Antibody Fv variants against a bacterial winged helix-turn-helix regulator

The target was a bacterial winged helix-turn-helix transcriptional regulator: MKPFVRVMKALSDPSRVKIMKLLQRRQLCVCELTAGLGLAQPTVSKHLKILEEAGLVTSTKEGLWVNYRLADGESSPYAAALIGNLRHWLNDDPEIMRLYERLPHLNRETLCGK

The starting Fv, numbered sequentially along each chain, was: VH: QVQLQESGPGLVKPSETLSLTCTVSGFSISYYNMHWVRQAPGKGLEWLGVISSSGHTEYNTPFTSRLTISVDTSKNQFSLKLSSVTAADTAVYYCARGDAAGLKHWGQGTLVTVSS VL: EIVLTQSPDFQSVTPKEKVTITCRASQSVGSNLHWYQQKPDQSPKLLIKHAKTLASGIPSRFSGSGSGTDFTLTINSLEAEDAATYYCQQDYSSPDTFGQGTKLEIK

Backbone model:
């Protein structure tokens, strides 16, 4: 039961759901997510840690950048199921639609360089 | 060990319904999006559609009126039905498991010929 | 629907050479662009996911680059076993679509 609860608790936050929906479309660094969500960077970093520990996101280093993307779901069947279904859920939610309108304007070269 | 296997009739008459089943092993279908892709002889890959374990489906535009994808999680199977087939529906049909990014695991494919 | 156009359609190549295949999307797909290899009479095999990430078990001579609309698959020092057809695929928005394919033959 503990692995199931960990995944469900990780997604019981609107900001973490928004992070998942953004990463569904593109991998992003912390400052791009910060800009997209309008939250403080330490807050976004805490959300990413919670999602990563639940097996929902993963990161890779690219030079000085840490890029986040959706996990493959191989470490948790509960994470796999939620990642798969979230692809089809909430796409016409007004908050998610507004996030997707902002997504093309998130550019780490202009946001993360400063 | 993840495996997917397509099964069904290899020959279907024009105007009838093409029906295929994909049986999977090594994972539970209830956790993944499952896809159908086909390839006409000598041609490229054509995405047909996807079904989630909750029953949500999305179909490629030309097939929205003819294609049904369904899942039976208790049998670890999902299926394809394509109605009103013509010779243009002759192809190798693949089932595939969708991960978060791309189609990682594929069946071996089954050739379906539409001919009188 | 998002159309993916590959270039070239066909290329005859010499072993050990560098090969570049391009995929252009009719509109942005972010980094949700994946590459597949298909050998004759075989199922497609995932090579590259999310434009740049090698799939498990894929040799390091394969690499991917690009984002948005312009993507590239590179084979650095082609081997004979790389003779195959290569497809790009986007899963950014439904319907998922494939490029028309690029066939590589060994000269």
């Amino acid at each position: 039961m503990k692995p199931f609860v960990r995944v469900m608790k990780a997604l019981s936050d609107p900001s973490r759901v928004k992070i998942m929906k953004l990463l569904q479309r593109r991998q992003l660094c912390v400052c791009e997510l910060t800009a997209g969500l309008g939250l403080a960077q330490p807050t976004v970093s805490k959300h990413l840690k919670i999602l990563e520990e639940a097996g929902l996101v993963t990161s890779t280093k690219e030079g000085l950048w840490v890029n986040y993307r959706l996990a493959d779901g191989e470490s948790s069947p509960y994470a796999a199921a939620l990642i798969g279904n979230l692809r089809h859920w909430l796409n016409d939610d007004p908050e998610i639609m507004r996030l997707y309108e902002r997504l093309p304007h998130l550019n780490r070269e202009t946001l993360c360089g400063k | 060990q993840v495996q997917l296997q397509e099964s069904g009739p290899g020959l279907v008459k024009p105007s009838e319904t093409l029906s295929l089943t994909c049986t999977v092993s090594g994972f539970s279908i209830s956790y993944y999006n499952m896809h159908w892709v086909r390839q006409a002889p000598g041609k490229g890959l054509e995405w047909l559609g996807v079904i989630s374990s909750s029953g949500h489906t999305e179909y490629n535009t030309p097939f929205t009126s003819r294609l049904t994808i369904s899942v039976d999680t208790s049998k670890n199977q999902f299926s394809l039905k394509l109605s009103s087939v013509t010779a243009a529906d002759t192809a190798v049909y693949y089932c595939a498991r969708g991960d978060a990014a791309g189609l990682k695991h594929w069946g071996q494919g089954t050739l379906v010929t539409v001919s009188s | 629907e998002i159309v993916l156009t590959q270039s070239p359609d066909f290329q005859s190549v010499t072993p050990k050479e560098k090969v570049t295949i391009t995929c252009r999307a009719s509109q942005s797909v972010g980094s949700n662009l994946h590459w597949y290899q298909q050998k004759p009479d075989q199922s497609p095999k995932l090579l590259i996911k999310h434009a740049k990430t090698l799939a498990s078990g894929i040799p390091s001579r394969f690499s991917g680059s690009g984002s948005g609309t312009d993507f590239t698959l590179t084979i650095n020092s082609l081997e004979a076993e790389d003779a195959a057809t290569y497809y790009c695929q986007q899963d950014y928005s439904s319907p998922d679509t494939f490029g028309q394919g690029t066939k590589l033959e060994i000269k």

All structures and effects described here are a model's predictions, plausible but untested by experiment.

The first variant combined VH D99E with VL Y92S. VH Asp99 sat near the like-charged target Glu74, while VL Tyr92 lay against target Arg25 and hydrogen-bonded to it. The modelled interaction got weaker, and no reliable binding mode emerged. Glutamate probably preserved the repulsion, while serine was likely too short to replace the tyrosine.

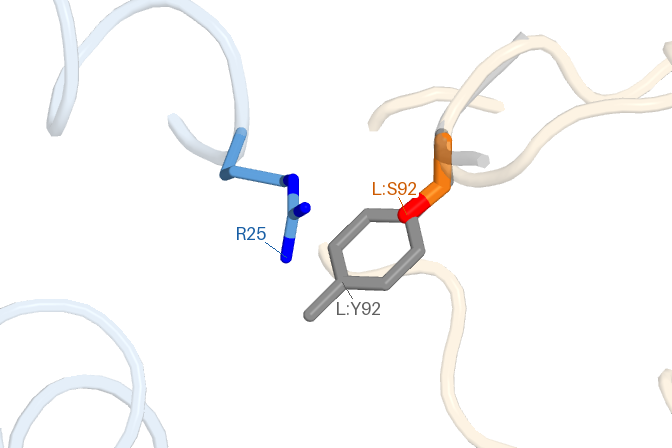
VL Y92S near target Arg25, overlaid on the parent's pose, with the old side chain gray, the new one orange and target residues blue. These views use one predicted model apiece and draw its polar contacts as dashes; the description keeps to bonds found in a majority of the models.

VL V29E and K49Y changed a valine that grazed target Arg25 and a framework lysine that formed a salt bridge with target Asp72. The pair was expected to reduce affinity sharply. The variant's placement was uncertain, but tyrosine cannot supply the positive charge that complemented Asp72, which may account for part of the loss.

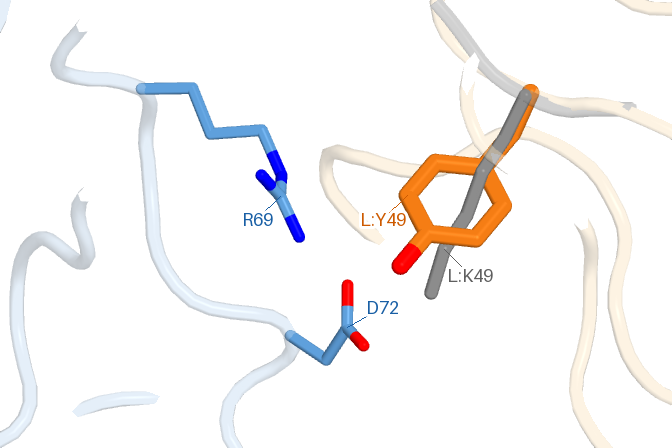
VL K49Y overlaid on the parent's pose, with target Arg69 and Asp72.

VH N33H replaced an asparagine hydrogen-bonded to the backbone of target Gly84, and VH A100N replaced an alanine that brushed target Leu70, Ala71, Asp72 and Ile83. The modelled interface deteriorated badly, leaving no trustworthy contacts to inspect. Both replacements are larger and may have crowded places where the loops approached the target closely.

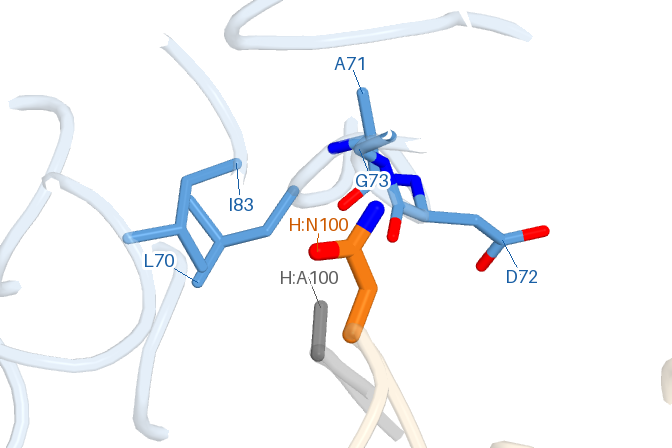
VH A100N superimposed on the parent's pose, with target Leu70 to Gly73 and Ile83.

In VL, S31L was paired with H50W. Ser31 hydrogen-bonded to the backbone of target Gln27, and His50 only skimmed target Arg69. Predicted affinity fell, and the binding geometry was unresolved. Leucine has no hydroxyl to offer the backbone, and bulky hydrophobic groups may have suited this polar patch poorly.

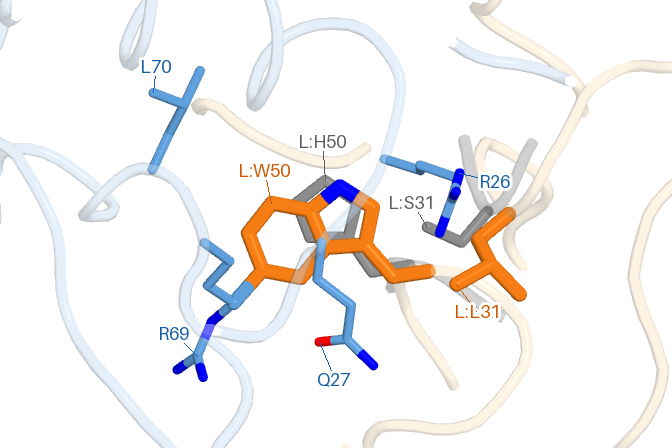
VL S31L and H50W beside target Arg26, Gln27, Arg69 and Leu70.

VH A100N was next combined with VH H56R, changing the lightly contacting alanine and a histidine that rested on target His88. The result was a weaker modelled interaction with no dependable pose. Both variants containing Asn100 had now lost ground, which cast suspicion on it, although neither tested it alone.

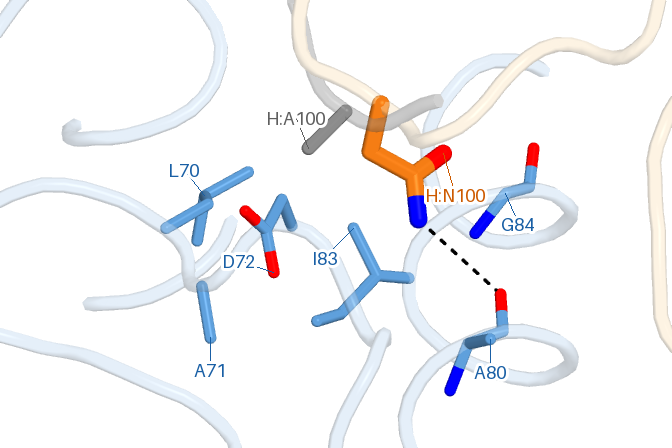
VH A100N among target Leu70, Ala71, Asp72, Ala80, Ile83 and Gly84.

VH Y32N and VL D91P altered a tyrosine packed against target Ala80 and an aspartate linked to target Arg87 by a backbone hydrogen bond. A large drop in affinity was predicted, and the Fv could not be placed with confidence. Asparagine offers less packing surface than an aromatic ring, and proline may have distorted the CDR-L3 backbone. The starting design remained the parent.

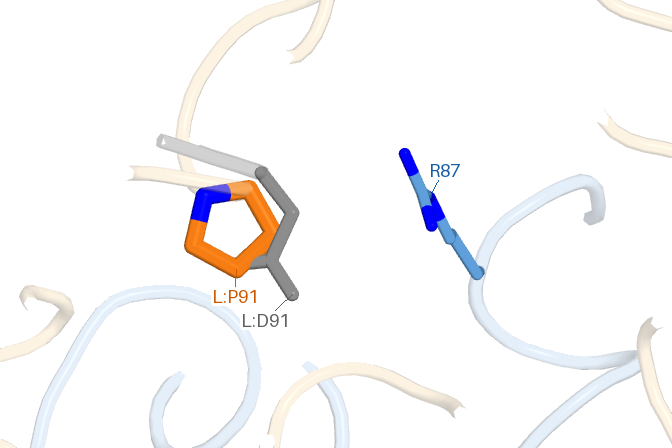
VL D91P next to target Arg87.

VH Y31F was tried with VH A101T. Tyr31 lay against target Pro77 and Tyr78 and shared a main-chain hydrogen bond with target Ala81, whereas Ala101 had no persistent target contact. The modelled interface improved, and this variant became the parent. Phe31 kept the same contacts, suggesting that the hydroxyl was dispensable, and Thr101 made no steady contact either. Elsewhere, VL His50 gained packing and a backbone hydrogen bond with target Gln27. The benefit may have been indirect, since contacts at the mutated sites did not explain it.

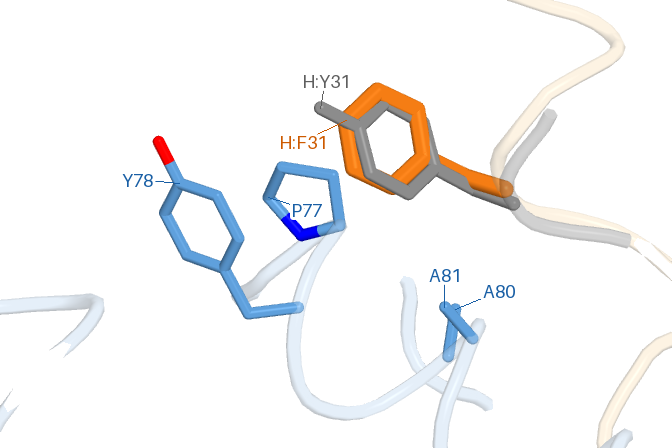
VH Y31F with target Pro77, Tyr78, Ala80 and Ala81.

On the new parent, VH E58L was combined with VL Y92S. VH Glu58 both hydrogen-bonded to and packed against target His88, as VL Tyr92 did with target Arg25. The modelled interaction became much weaker, with no clear binding mode. Giving up polar contacts on both chains at once was the likely cost.

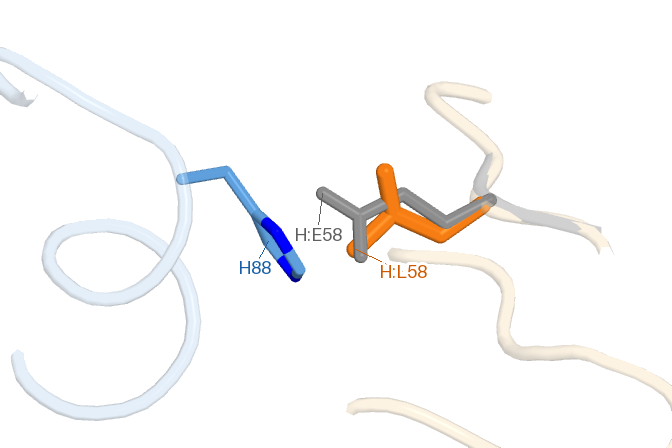
VH E58L overlaid on the parent's pose beside target His88.

VH R97L and VL Y92F changed an arginine in marginal contact with target Glu74 and, again, the tyrosine on target Arg25. These mutations were expected to reduce affinity greatly, and the new contacts could not be established. Phenylalanine kept the ring but lacked the hydroxyl, while leucine removed a positive charge near an acidic loop. Either could have been responsible.

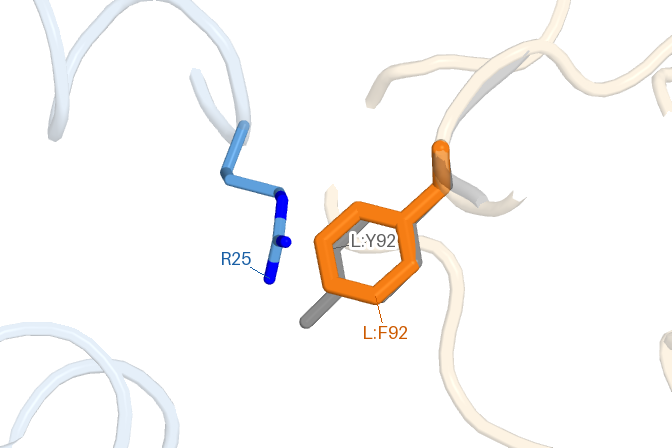
VL Y92F superimposed on the parent's pose beside target Arg25.

VH D99N and L103F replaced the aspartate near target Glu74 and a leucine with no lasting target contact. The modelled interaction got stronger, and both mutations were carried forward. Asn99 hydrogen-bonded to the backbone of target Ala80 and packed against Gly84, while Phe103 made no steady contact. Target Glu74 traded its salt bridge with VH Lys104 for one with VH Arg97 and gained a hydrogen bond with VH His105, and VH Thr101 settled against target Asp72. Relief of charge repulsion plausibly let CDR-H3 fit the acidic loop better, though Phe103 may also have reshaped CDR-H3.

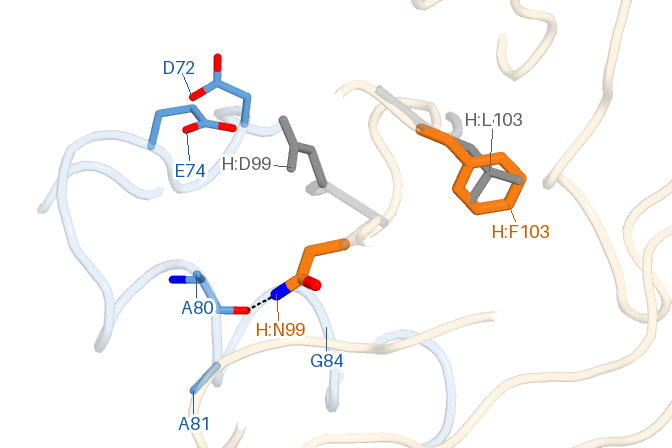
VH D99N and L103F with target Asp72, Glu74, Ala80, Ala81 and Gly84.

VH S52T came together with VL D91A. VH Ser52 hydrogen-bonded to target Asn85, and VL Asp91 by now made only glancing contact with target Arg87. The combination was expected to enhance affinity and became the parent. Thr52 kept the hydrogen bond and added packing against target His88, presumably through its extra methyl group, while Ala91 formed a backbone hydrogen bond with Arg87. These gains apparently outweighed losses in VH: the Asn99 bond to target Ala80, and the packing of Phe31 on target Ala81 and Thr101 on target Asp72.

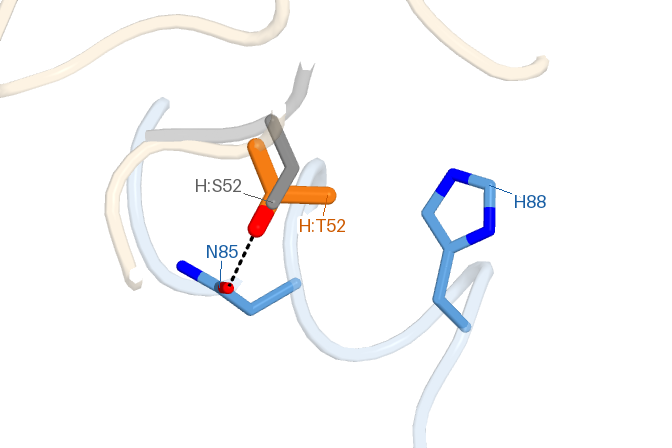
VH S52T beside target Asn85 and His88.

VL S94F and D96G both lay near target Arg87, which Ser94 touched lightly and Asp96 held in a salt bridge. The modelled interface deteriorated severely, and no convincing pose was found. Loss of the arginine's charge partner was a likely cause, although the bulk of phenylalanine or the flexibility of glycine could have contributed.

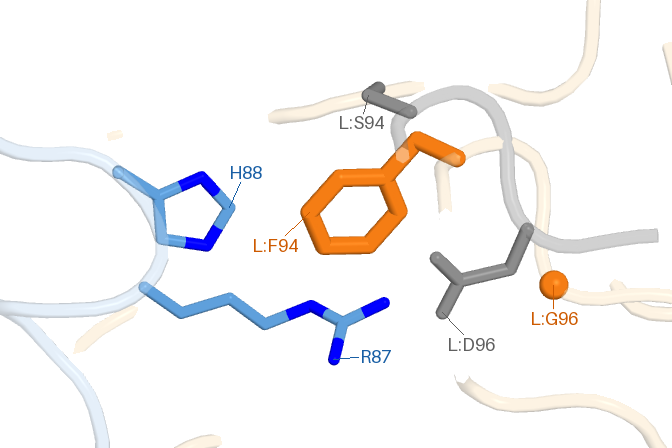
VL S94F and D96G near target Arg87 and His88.

VL V29E returned, this time with VL T53D. Val29 grazed target Arg25, and Thr53 hydrogen-bonded to target Gln27. Predicted affinity was essentially unchanged, so the parent was retained. Glu29 stayed peripheral, while Asp53 kept the hydrogen bond and added a salt bridge with target Arg69. VH Thr101 regained packing on target Asp72, but VL Ser31 lost its packing on target Arg26. The cost of desolvating new charges may have offset the bridge. Tolerance of Glu29 here hinted that K49Y had been the more damaging half of the earlier pair.

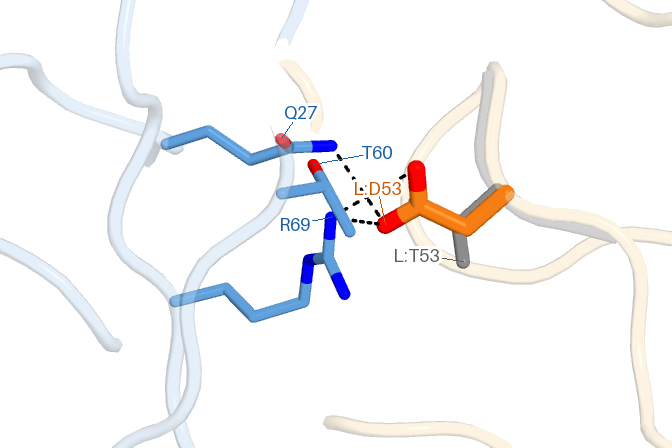
VL T53D with target Gln27, Thr60 and Arg69.

VH K104R was paired with VL S31T. VH Lys104 now scarcely reached target Glu74, whereas VL Ser31 hydrogen-bonded to the target backbone at Arg25 and Gln27 and rested against Arg26. A stronger modelled interaction resulted, and both mutations were kept. Arg104 formed a salt bridge with target Asp72 and packed against Glu74, while Thr31 reproduced the serine's contacts. Arginine's longer reach into the acidic loop offered a plausible explanation, but the two mutations were not separated.

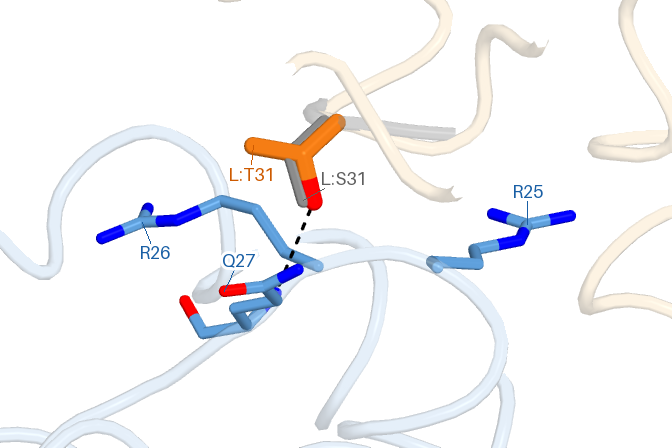
VL S31T alongside target Arg25, Arg26 and Gln27.

VH S54L and A100I replaced a serine hydrogen-bonded to target Asn85 and an alanine that now brushed target Gln24, Leu70 and Arg87. The modelled interface deteriorated, and the variant was dropped. Leu54 exchanged the hydrogen bond for packing on target Asn85 and Trp89, and Ile100 pressed against Gln24 and Arg87. Meanwhile, VL Asn32 lost its packing and backbone bond with target Arg25, VL Thr53 lost its bond to target Gln27, and VL Lys49 came close to the like-charged target Arg69. The added bulk may have shifted the target away from its fit with VL.

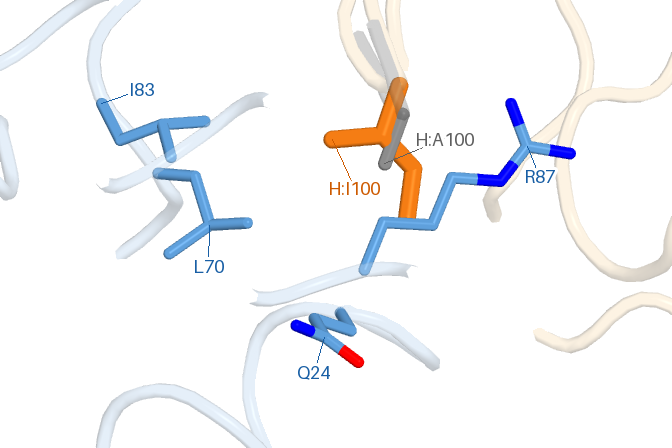
VH A100I among target Gln24, Leu70, Ile83 and Arg87.

The best design carried VH Y31F, S52T, D99N, A101T, L103F and K104R with VL S31T and D91A. Its interface was modelled with confidence, and its predicted interaction was far stronger than that of the starting Fv.

Its sequence was: VH: QVQLQESGPGLVKPSETLSLTCTVSGFSISFYNMHWVRQAPGKGLEWLGVITSSGHTEYNTPFTSRLTISVDTSKNQFSLKLSSVTAADTAVYYCARGNATGFRHWGQGTLVTVSS VL: EIVLTQSPDFQSVTPKEKVTITCRASQSVGTNLHWYQQKPDQSPKLLIKHAKTLASGIPSRFSGSGSGTDFTLTINSLEAEDAATYYCQQAYSSPDTFGQGTKLEIK

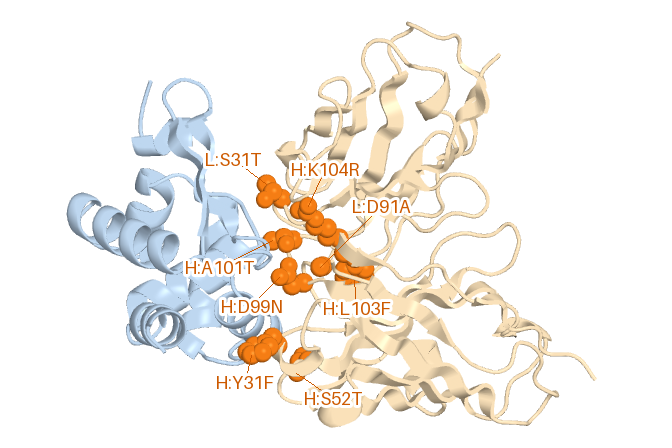
The whole final complex, with the target pale blue, the Fv pale orange and side chains that differ from the start shown as orange spheres.

Overall, the predictions favored complementary charges. The target's acidic Asp72 and Glu74 were met by VH Arg97, VH Arg104 and VL Lys49, with a neutral residue in place of the acid at VH 99. VL Asp96 paired with target Arg87, and VL Lys52 with target Glu62.

Along the target's helical surface, the favored design placed aromatic rings at VH 31 and 32 against Pro77, Tyr78 and Ala80. It used compact polar residues at VH 33 and 52 to 54 for target Gly84 and Asn85, and VH Glu58 for target His88. The target stretch from Gln24 to Gln27 was held by VL Tyr92, Asn32 and His50, together with small hydroxyl-bearing residues at VL 31 and 53.

The predictions disfavored variants that removed the charge at VH 58, VH 97, VL 49 or VL 96, replaced VL Tyr92, put proline at VL 91 or enlarged VH Ala100. Because mutations always came in pairs, each of these warnings is tentative. The predicted gains came mostly from modest substitutions that preserved the polar network, whereas every variant that traded a hydrogen-bonding side chain for leucine fared worse.